Nanobody design against TsaE

The target was the tRNA threonylcarbamoyladenosine biosynthesis protein TsaE from Candidatus Endolissoclinum faulkneri. The site comprised its N-terminal strand, neighbouring strands and loops, and a helix near its C-terminus. All structures and binding outcomes here were computed, not measured.

Target sequence: MLKYVLLDNLNATQNLASFLAKRATIGMAILLKGSLGAGKTELSRAFVRAWLNEPNAEVPSPSFTMVQFYESTRGTVCHCDLYYLSNPGQIDGLGLEEAFDESIVLVEWPDQLGMHIPFNRLELTLEVCDSCEWRIANLIPYGTWINHFSDLNKLFLDF

Starting nanobody (VHH): QVQLVESGGGLVQAGGSLRLSCAASGLTSGIKARGWFRQAPGKEREFVAAIVRKVMAVYADSVKGRFTISRDNSKNTQYLQMNSLKPEDTAVYYCAATTSNIINEPGNFPYWGQGTQVTVSS

This is the structural model for those sequences.
Amino acid sequence: MLKYVLLDNLNATQNLASFLAKRATIGMAILLKGSLGAGKTELSRAFVRAWLNEPNAEVPSPSFTMVQFYESTRGTVCHCDLYYLSNPGQIDGLGLEEAFDESIVLVEWPDQLGMHIPFNRLELTLEVCDSCEWRIANLIPYGTWINHFSDLNKLFLDF
Amino acid sequence: QVQLVESGGGLVQAGGSLRLSCAASGLTSGIKARGWFRQAPGKEREFVAAIVRKVMAVYADSVKGRFTISRDNSKNTQYLQMNSLKPEDTAVYYCAATTSNIINEPGNFPYWGQGTQVTVSS
């Protein structure tokens, strides 16, 4: 079941991220797809800030570190960026199998996961207009994410 | 008052092409997307295509590469160019418009045309 969400301003992006953060539980993953500059890190940052309930939390891009953890009483978010993955064997060394089981995992550039793609995931592709600031988020839920998808329509009915 | 009127439906052989038009009047400034949906007999209305501001389009997987949505701002008209038609494309086609950020769910579209029949024979 596919949803297209128009992200026509920063508030729309923050609302989507907050919706997802309120419904995420340990063992869920979000796989963020899209071209360089499509807004994957901005969406990840908004998610982490909503998860922590810290709107000003520092959430740097993990492109070079590959993995960053954010701990809270609600559980841990693992923010992972596989852009610079140089060979497939490095996946095993990142501890992602354990992270998928024990945390909420945000993965930027998830095509690098190959056979490591978790079943319990939301695939979120950001499509960008080259000549404008707008995105369309293409959302495909798997596993327990499916349980929350009918509620997404309510998030934007009042705009 | 908002009116959406479809035209261009008809009977066509498999592999053929049709172009649907939707003339709009009375649309307000809050419209975020224009779209096309279809409904085959005994099935629920399903998403076909949507366009945002004439520049960004999204499609159902079943029609990608075969259908193209477009707009003519000077005539307040949207189009659906349908190529390589298959018998499973047979349906009533509806144009629609929405003020919602959810642009592919029929429940999020408050404005609808009356529909035009497309029949694709084998």

Numbering is sequential along each chain, not an antibody scheme. Residues cited from 32 to 109 are the binder's, and all others are the target's.

The first trial put leucine in place of Val52, which touched target Leu6 and Trp134 from CDR2, and glutamine in place of Asn108, which touched target Asn153 from CDR3. The binder lost predicted affinity relative to the start. Leu52 traded Trp134 for Ile136, while Gln108 stayed on Asn153. The longer side chains may have fitted less well.

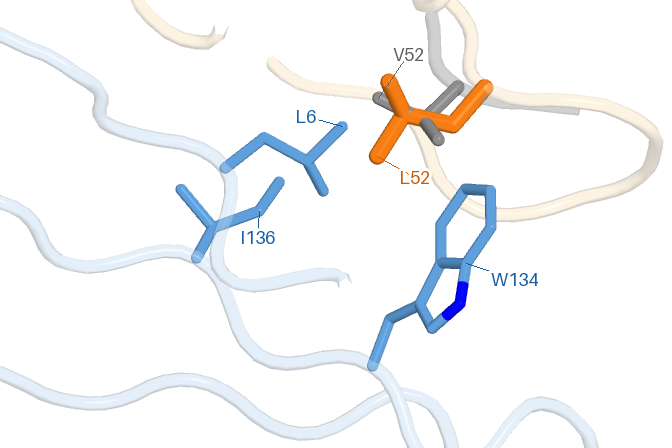
Leucine in place of Val52 near target Leu6, Trp134 and Ile136, with the old side chain gray, the new orange and target residues blue. The close-ups each come from a single predicted structure, whose polar contacts are dashed; the discussion ignores those that don't recur across predictions.

Trial 2 put glutamine in place of both Glu105, a CDR3 residue salt-bridged to target Lys3, and Asn108, beside Asn153. In the model, this looked like a step backward. Gln105 hydrogen-bonded to the Leu2 backbone, but Gln108 only grazed Asn153. Binder Ile102 left target Val5 and Phe156, a possible cost in hydrophobic packing.

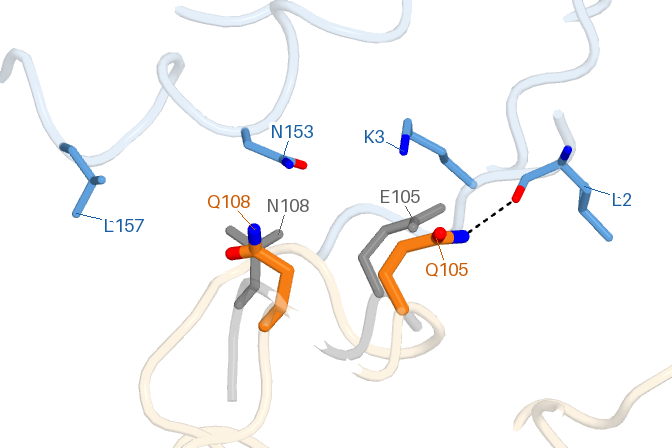
Glutamines in place of Glu105 and Asn108, near target Lys3 and Asn153.

Trial 3 put leucine in place of Met56, serine in place of Asn101 and aspartate in place of Ile103. Met56 in CDR2 lay against target residues 127 to 129 and Ile136. In CDR3, Asn101 and Ile103 paired backbone to backbone with target Leu6 and Tyr4, and Asn101 also hydrogen-bonded to Asp8. Predicted binding was far weaker, with no reliable placement. Burying a charge beside Tyr4 may have contributed.

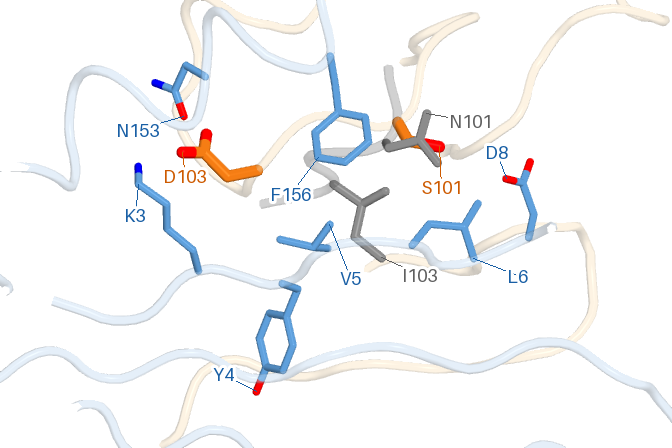
Serine in place of Asn101 and aspartate in place of Ile103, overlaid on the earlier pose near target Tyr4, Leu6 and Asp8.

Trial 4 put serine in place of Glu105, the partner of target Lys3, and tyrosine in place of Phe109, a CDR3 residue without lasting contact. The variant was expected to bind more strongly and became the running best. Ser105 hydrogen-bonded to Asn153, Tyr109 stayed off the interface, and binder Arg53 gained Leu6 contact and a salt bridge to Asp8. These gains plausibly outweighed the lost Lys3 bridge.

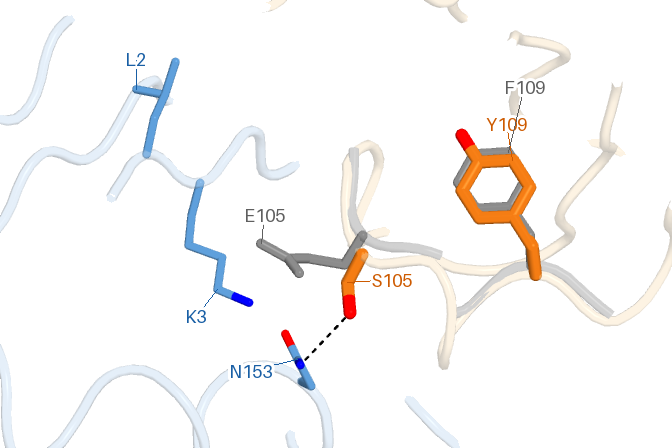
Serine in place of Glu105 and tyrosine in place of Phe109, with target Lys3 and Asn153.

Trial 5 put phenylalanine in place of Arg53, lysine in place of Met56 and methionine in place of Asn101. Arg53 and Asn101 had both engaged target Asp8, while Met56 lay against Trp134 and Ile136. The changes were predicted to be highly detrimental, leaving no dependable pose. Neither phenylalanine nor methionine could replace the polar bonds to Asp8, a likely factor.

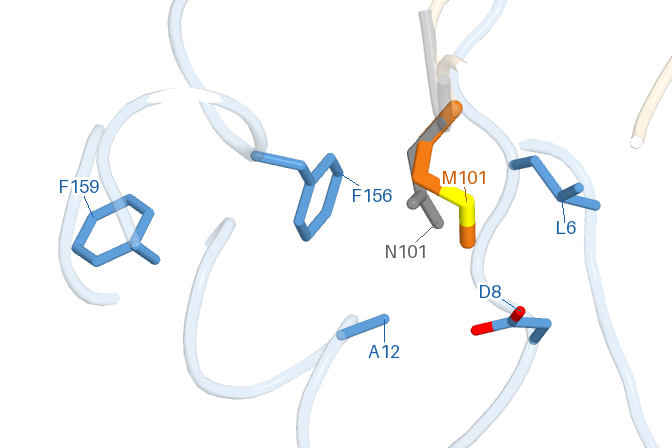
Methionine in place of Asn101, near target Leu6, Asp8 and Phe156.

Trial 6 put tryptophan in place of both Val52 and Asn101, and phenylalanine in place of Ile103. All three had touched target Leu6. Computed affinity fell far below the running best, and the binder's position became uncertain. Three aromatic side chains probably crowded the strand.

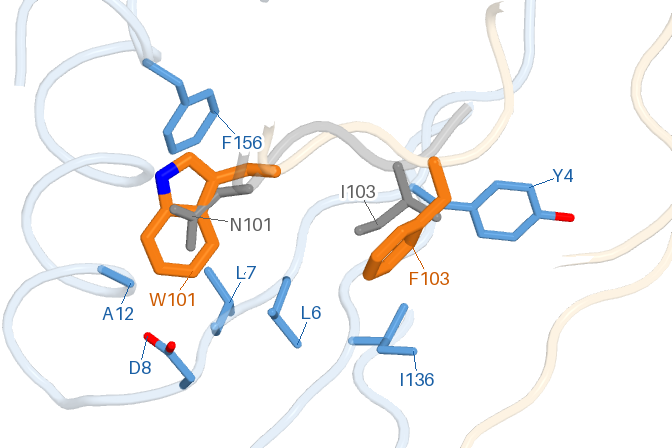
Tryptophan in place of Asn101 and phenylalanine in place of Ile103, near target Tyr4, Leu6 and Phe156.

Trial 7 put valine in place of Ile103, which touched target Tyr4 and Leu6, and glycine in place of Asn104, which hydrogen-bonded to the Leu2 and Tyr4 backbone. The mutant looked like a large step backward in the prediction. Val103 kept its backbone pairing but lost Leu6, and Gly104 scarcely reached the target. Lost packing and hydrogen bonds likely loosened CDR3.

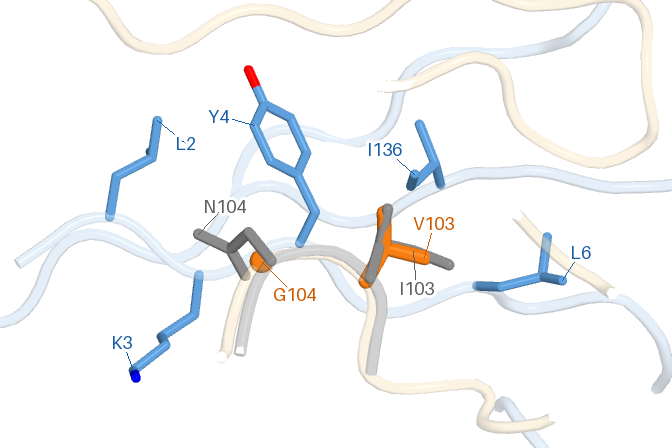
Valine in place of Ile103 and glycine in place of Asn104, near target Leu2, Tyr4 and Leu6.

Trial 8 put methionine in place of Arg34 in CDR1, threonine in place of Val52 and glutamate in place of Pro106 in CDR3. Only Val52 had steady contacts, with target Leu6, Trp134 and Ile136. Predicted binding was stronger, and all three changes were kept. Thr52 retained Leu6 and Trp134, while the other two remained off the interface. Binder Lys54 gained Cys132 and Trp134, and Met56 gained Arg135, suggesting that CDR2 sat better despite Arg53 losing its salt bridge.

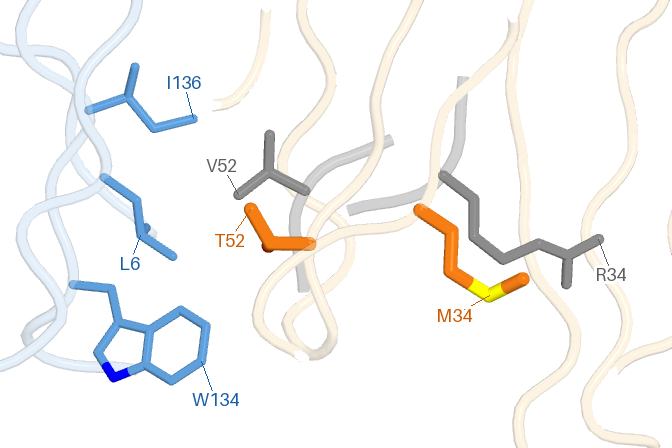
Threonine in place of Val52 and methionine in place of Arg34, with target Leu6, Trp134 and Ile136.

Trial 9 put histidine in place of Lys54, which touched target Cys132 and Trp134, and tryptophan in place of Asn104, the partner of the Leu2 and Tyr4 backbone. The variant was expected to bind more weakly than the running best. His54 added Cys129 and Trp104 added Met1, but this packing apparently did not repay the lost hydrogen bonds.

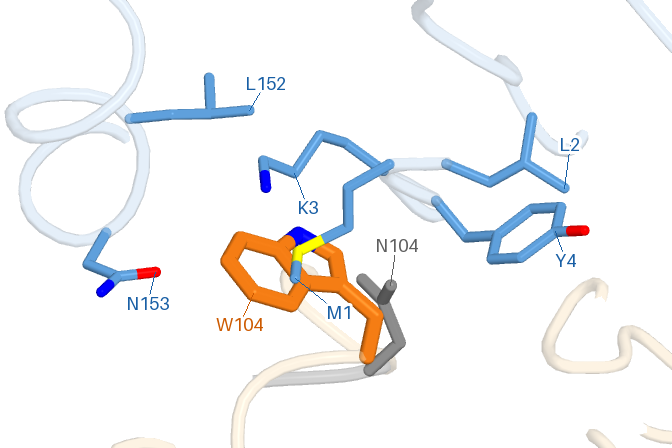
Tryptophan in place of Asn104, near target Met1, Leu2, Lys3 and Tyr4.

Trial 10 put proline in place of Ser105 and aspartate in place of Asn108. Both had hydrogen-bonded to target Asn153. The pair was predicted to harm binding severely. Pro105 rested on Lys3 and Asp108 hardly met Asn153, probably because neither new side chain could donate a hydrogen bond.

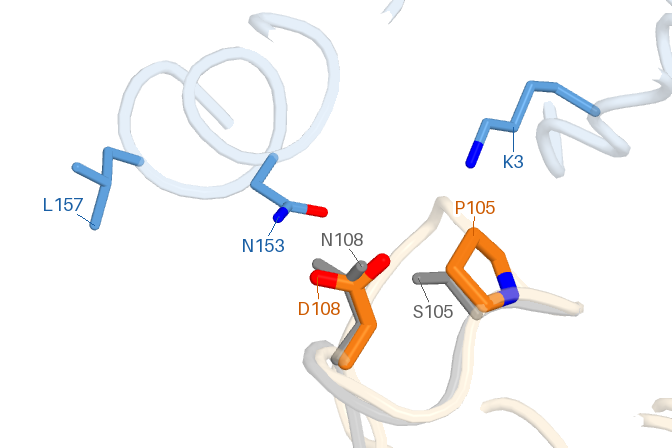
Proline in place of Ser105 and aspartate in place of Asn108, near target Lys3 and Asn153.

Trial 11 put tryptophan in place of both Thr52, which touched target Leu6 and Trp134, and Asn104, which bonded to Leu2 and Tyr4. The binder showed a large loss in modelled affinity and could not be placed with confidence. Trp104 had allowed a pose in trial 9, so bulk at position 52 was the likelier obstacle.

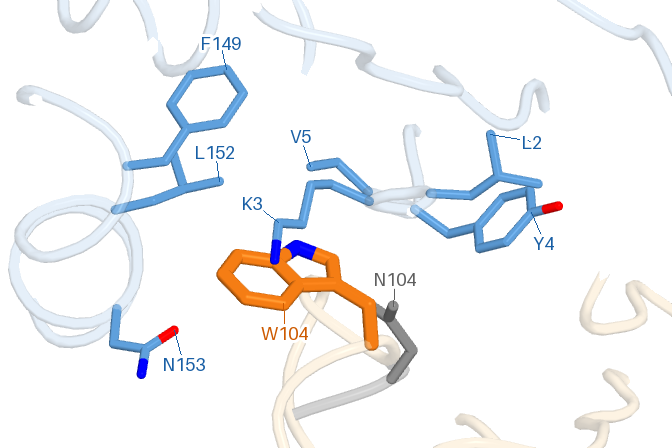
Tryptophan in place of Asn104, near target Leu2, Tyr4 and Leu152.

Trial 12 put phenylalanine in place of Ala33, threonine in place of Ala57 and glycine in place of Thr98, one in each CDR. None had touched the target consistently. In the model, this looked like an improvement, and it became the running best. Phe33 took over Leu6 from Thr52, while Thr57 and Gly98 made no steady contact. Binder Ser100 gained a hydrogen bond to the Phe156 backbone. That bond and the ring against Leu6 may have helped, though no change was tested alone.

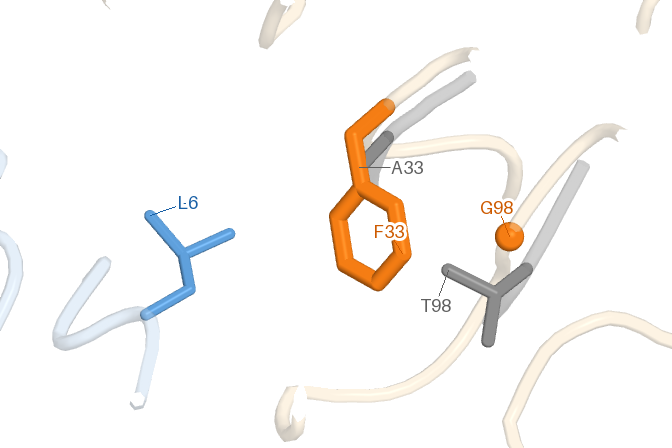
Phenylalanine in place of Ala33 and glycine in place of Thr98, with target Leu6.

Trial 13 put aspartate in place of Ser100, the partner of the target's Phe156 backbone, and methionine in place of Ser105, which touched Asn153. On this prediction, binding was weaker. Met105 kept Asn153, but Asp100 and Asn108 lost their hydrogen bonds and Ile102 left Val5 and Phe156. Added charge or bulk may have nudged CDR3 off the helix.

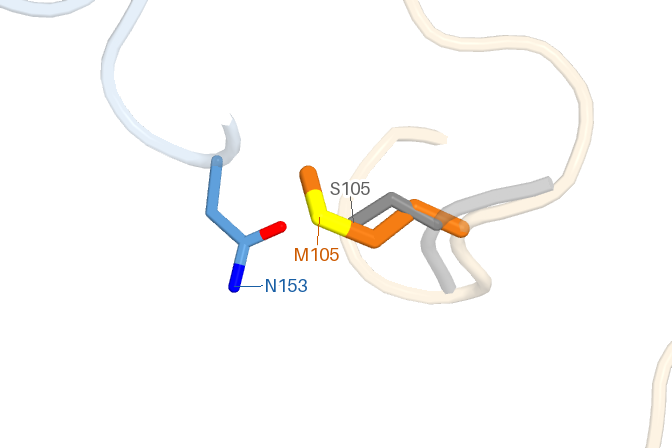
Methionine in place of Ser105, near target Asn153.

Trial 14 put alanine in place of Val58, tyrosine in place of Asn104 and threonine in place of Ser105. Val58 in CDR2 had touched target Tyr4 and Ile136, Asn104 the strand backbone, and Ser105 Asn153. Much weaker binding was expected. Thr105 stayed on Asn153, but Ala58 lost Ile136, and hydrogen bonds from positions 100, 104 and 108 disappeared, which together probably explained the drop.

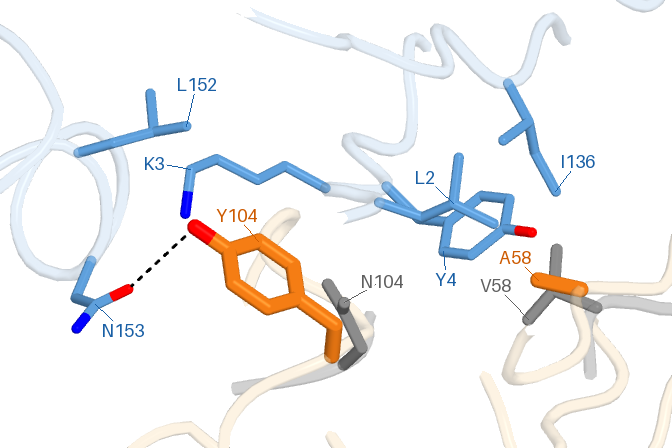
Tyrosine in place of Asn104 and alanine in place of Val58, near target Lys3, Tyr4 and Ile136.

Trial 15 put tryptophan in place of Val58, arginine in place of Ser100 and phenylalanine in place of Asn101. The originals had contacted target Tyr4, Phe156 and Asp8 respectively, among others. The changes were predicted to be strongly detrimental, and no trustworthy pose emerged. The larger side chains presumably lacked room.

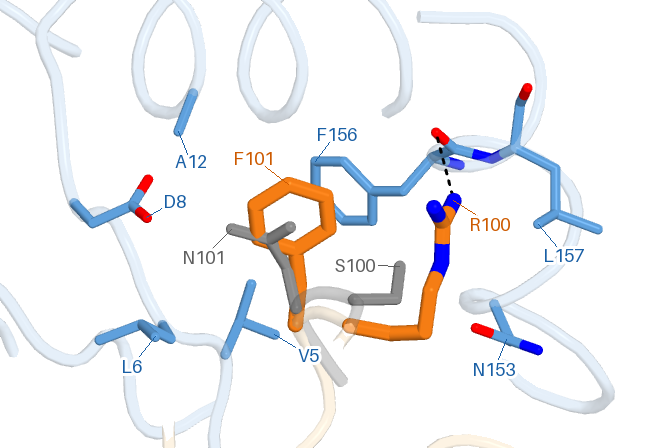
Phenylalanine in place of Asn101 and arginine in place of Ser100, near target Leu6, Asp8 and Phe156.

Trial 16 put glycine in place of Lys54, which touched target Cys132 and Trp134, and valine in place of Ile103, which touched Tyr4, Leu6 and Ile136. Predicted affinity dropped sharply relative to the running best. Gly54 only brushed the target, and Val103 kept Tyr4 alone. As in trial 7, valine seemed too short to reach Leu6.

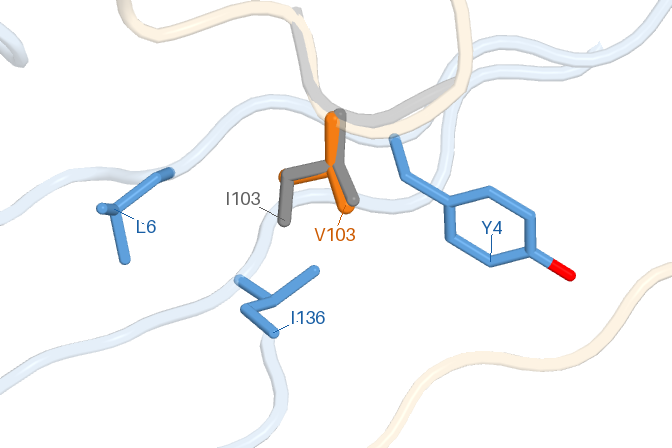
Valine in place of Ile103, near target Tyr4, Leu6 and Ile136.

The best design overall came from trial 12 and carried the changes of trials 4, 8 and 12. It was predicted to bind far better than the start, with a confidently modelled interface.

Final nanobody: QVQLVESGGGLVQAGGSLRLSCAASGLTSGIKFMGWFRQAPGKEREFVAAITRKVMTVYADSVKGRFTISRDNSKNTQYLQMNSLKPEDTAVYYCAAGTSNIINSEGNYPYWGQGTQVTVSS

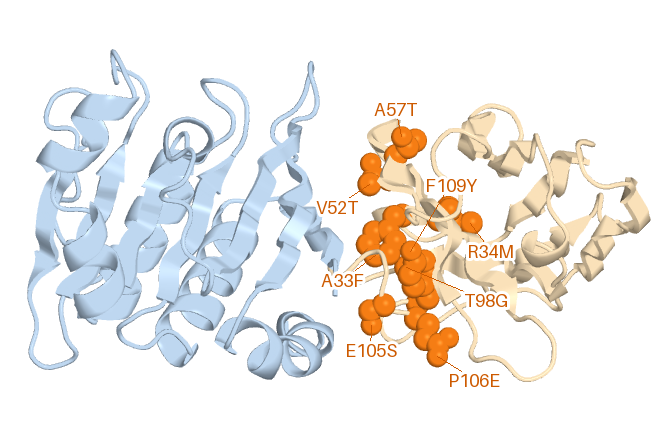
The final complex, with the target pale blue, the binder pale orange and side chains differing from the start as orange spheres.

The predictions favored a CDR3 paired with the target's N-terminal strand: asparagines at binder positions 101 and 104 for hydrogen bonds, and isoleucines at 102 and 103 for hydrophobic packing. Small polar residues, Ser100, Ser105 and Asn108, suited the helix at target Asn153 and Phe156. Around this core, binder Lys32 paired with Asp8, Phe33 covered Leu6, and Phe47 and Val58 met Tyr4. A compact Thr52 and the long Arg53, Lys54 and Met56 gathered around target Trp134.

The predictions disfavored variants that replaced either strand-binding asparagine, shortened Ile103, added bulk at position 52, or placed aspartate at 100, 103 or 108. Because every trial combined changes, these preferences for single positions remained inferences.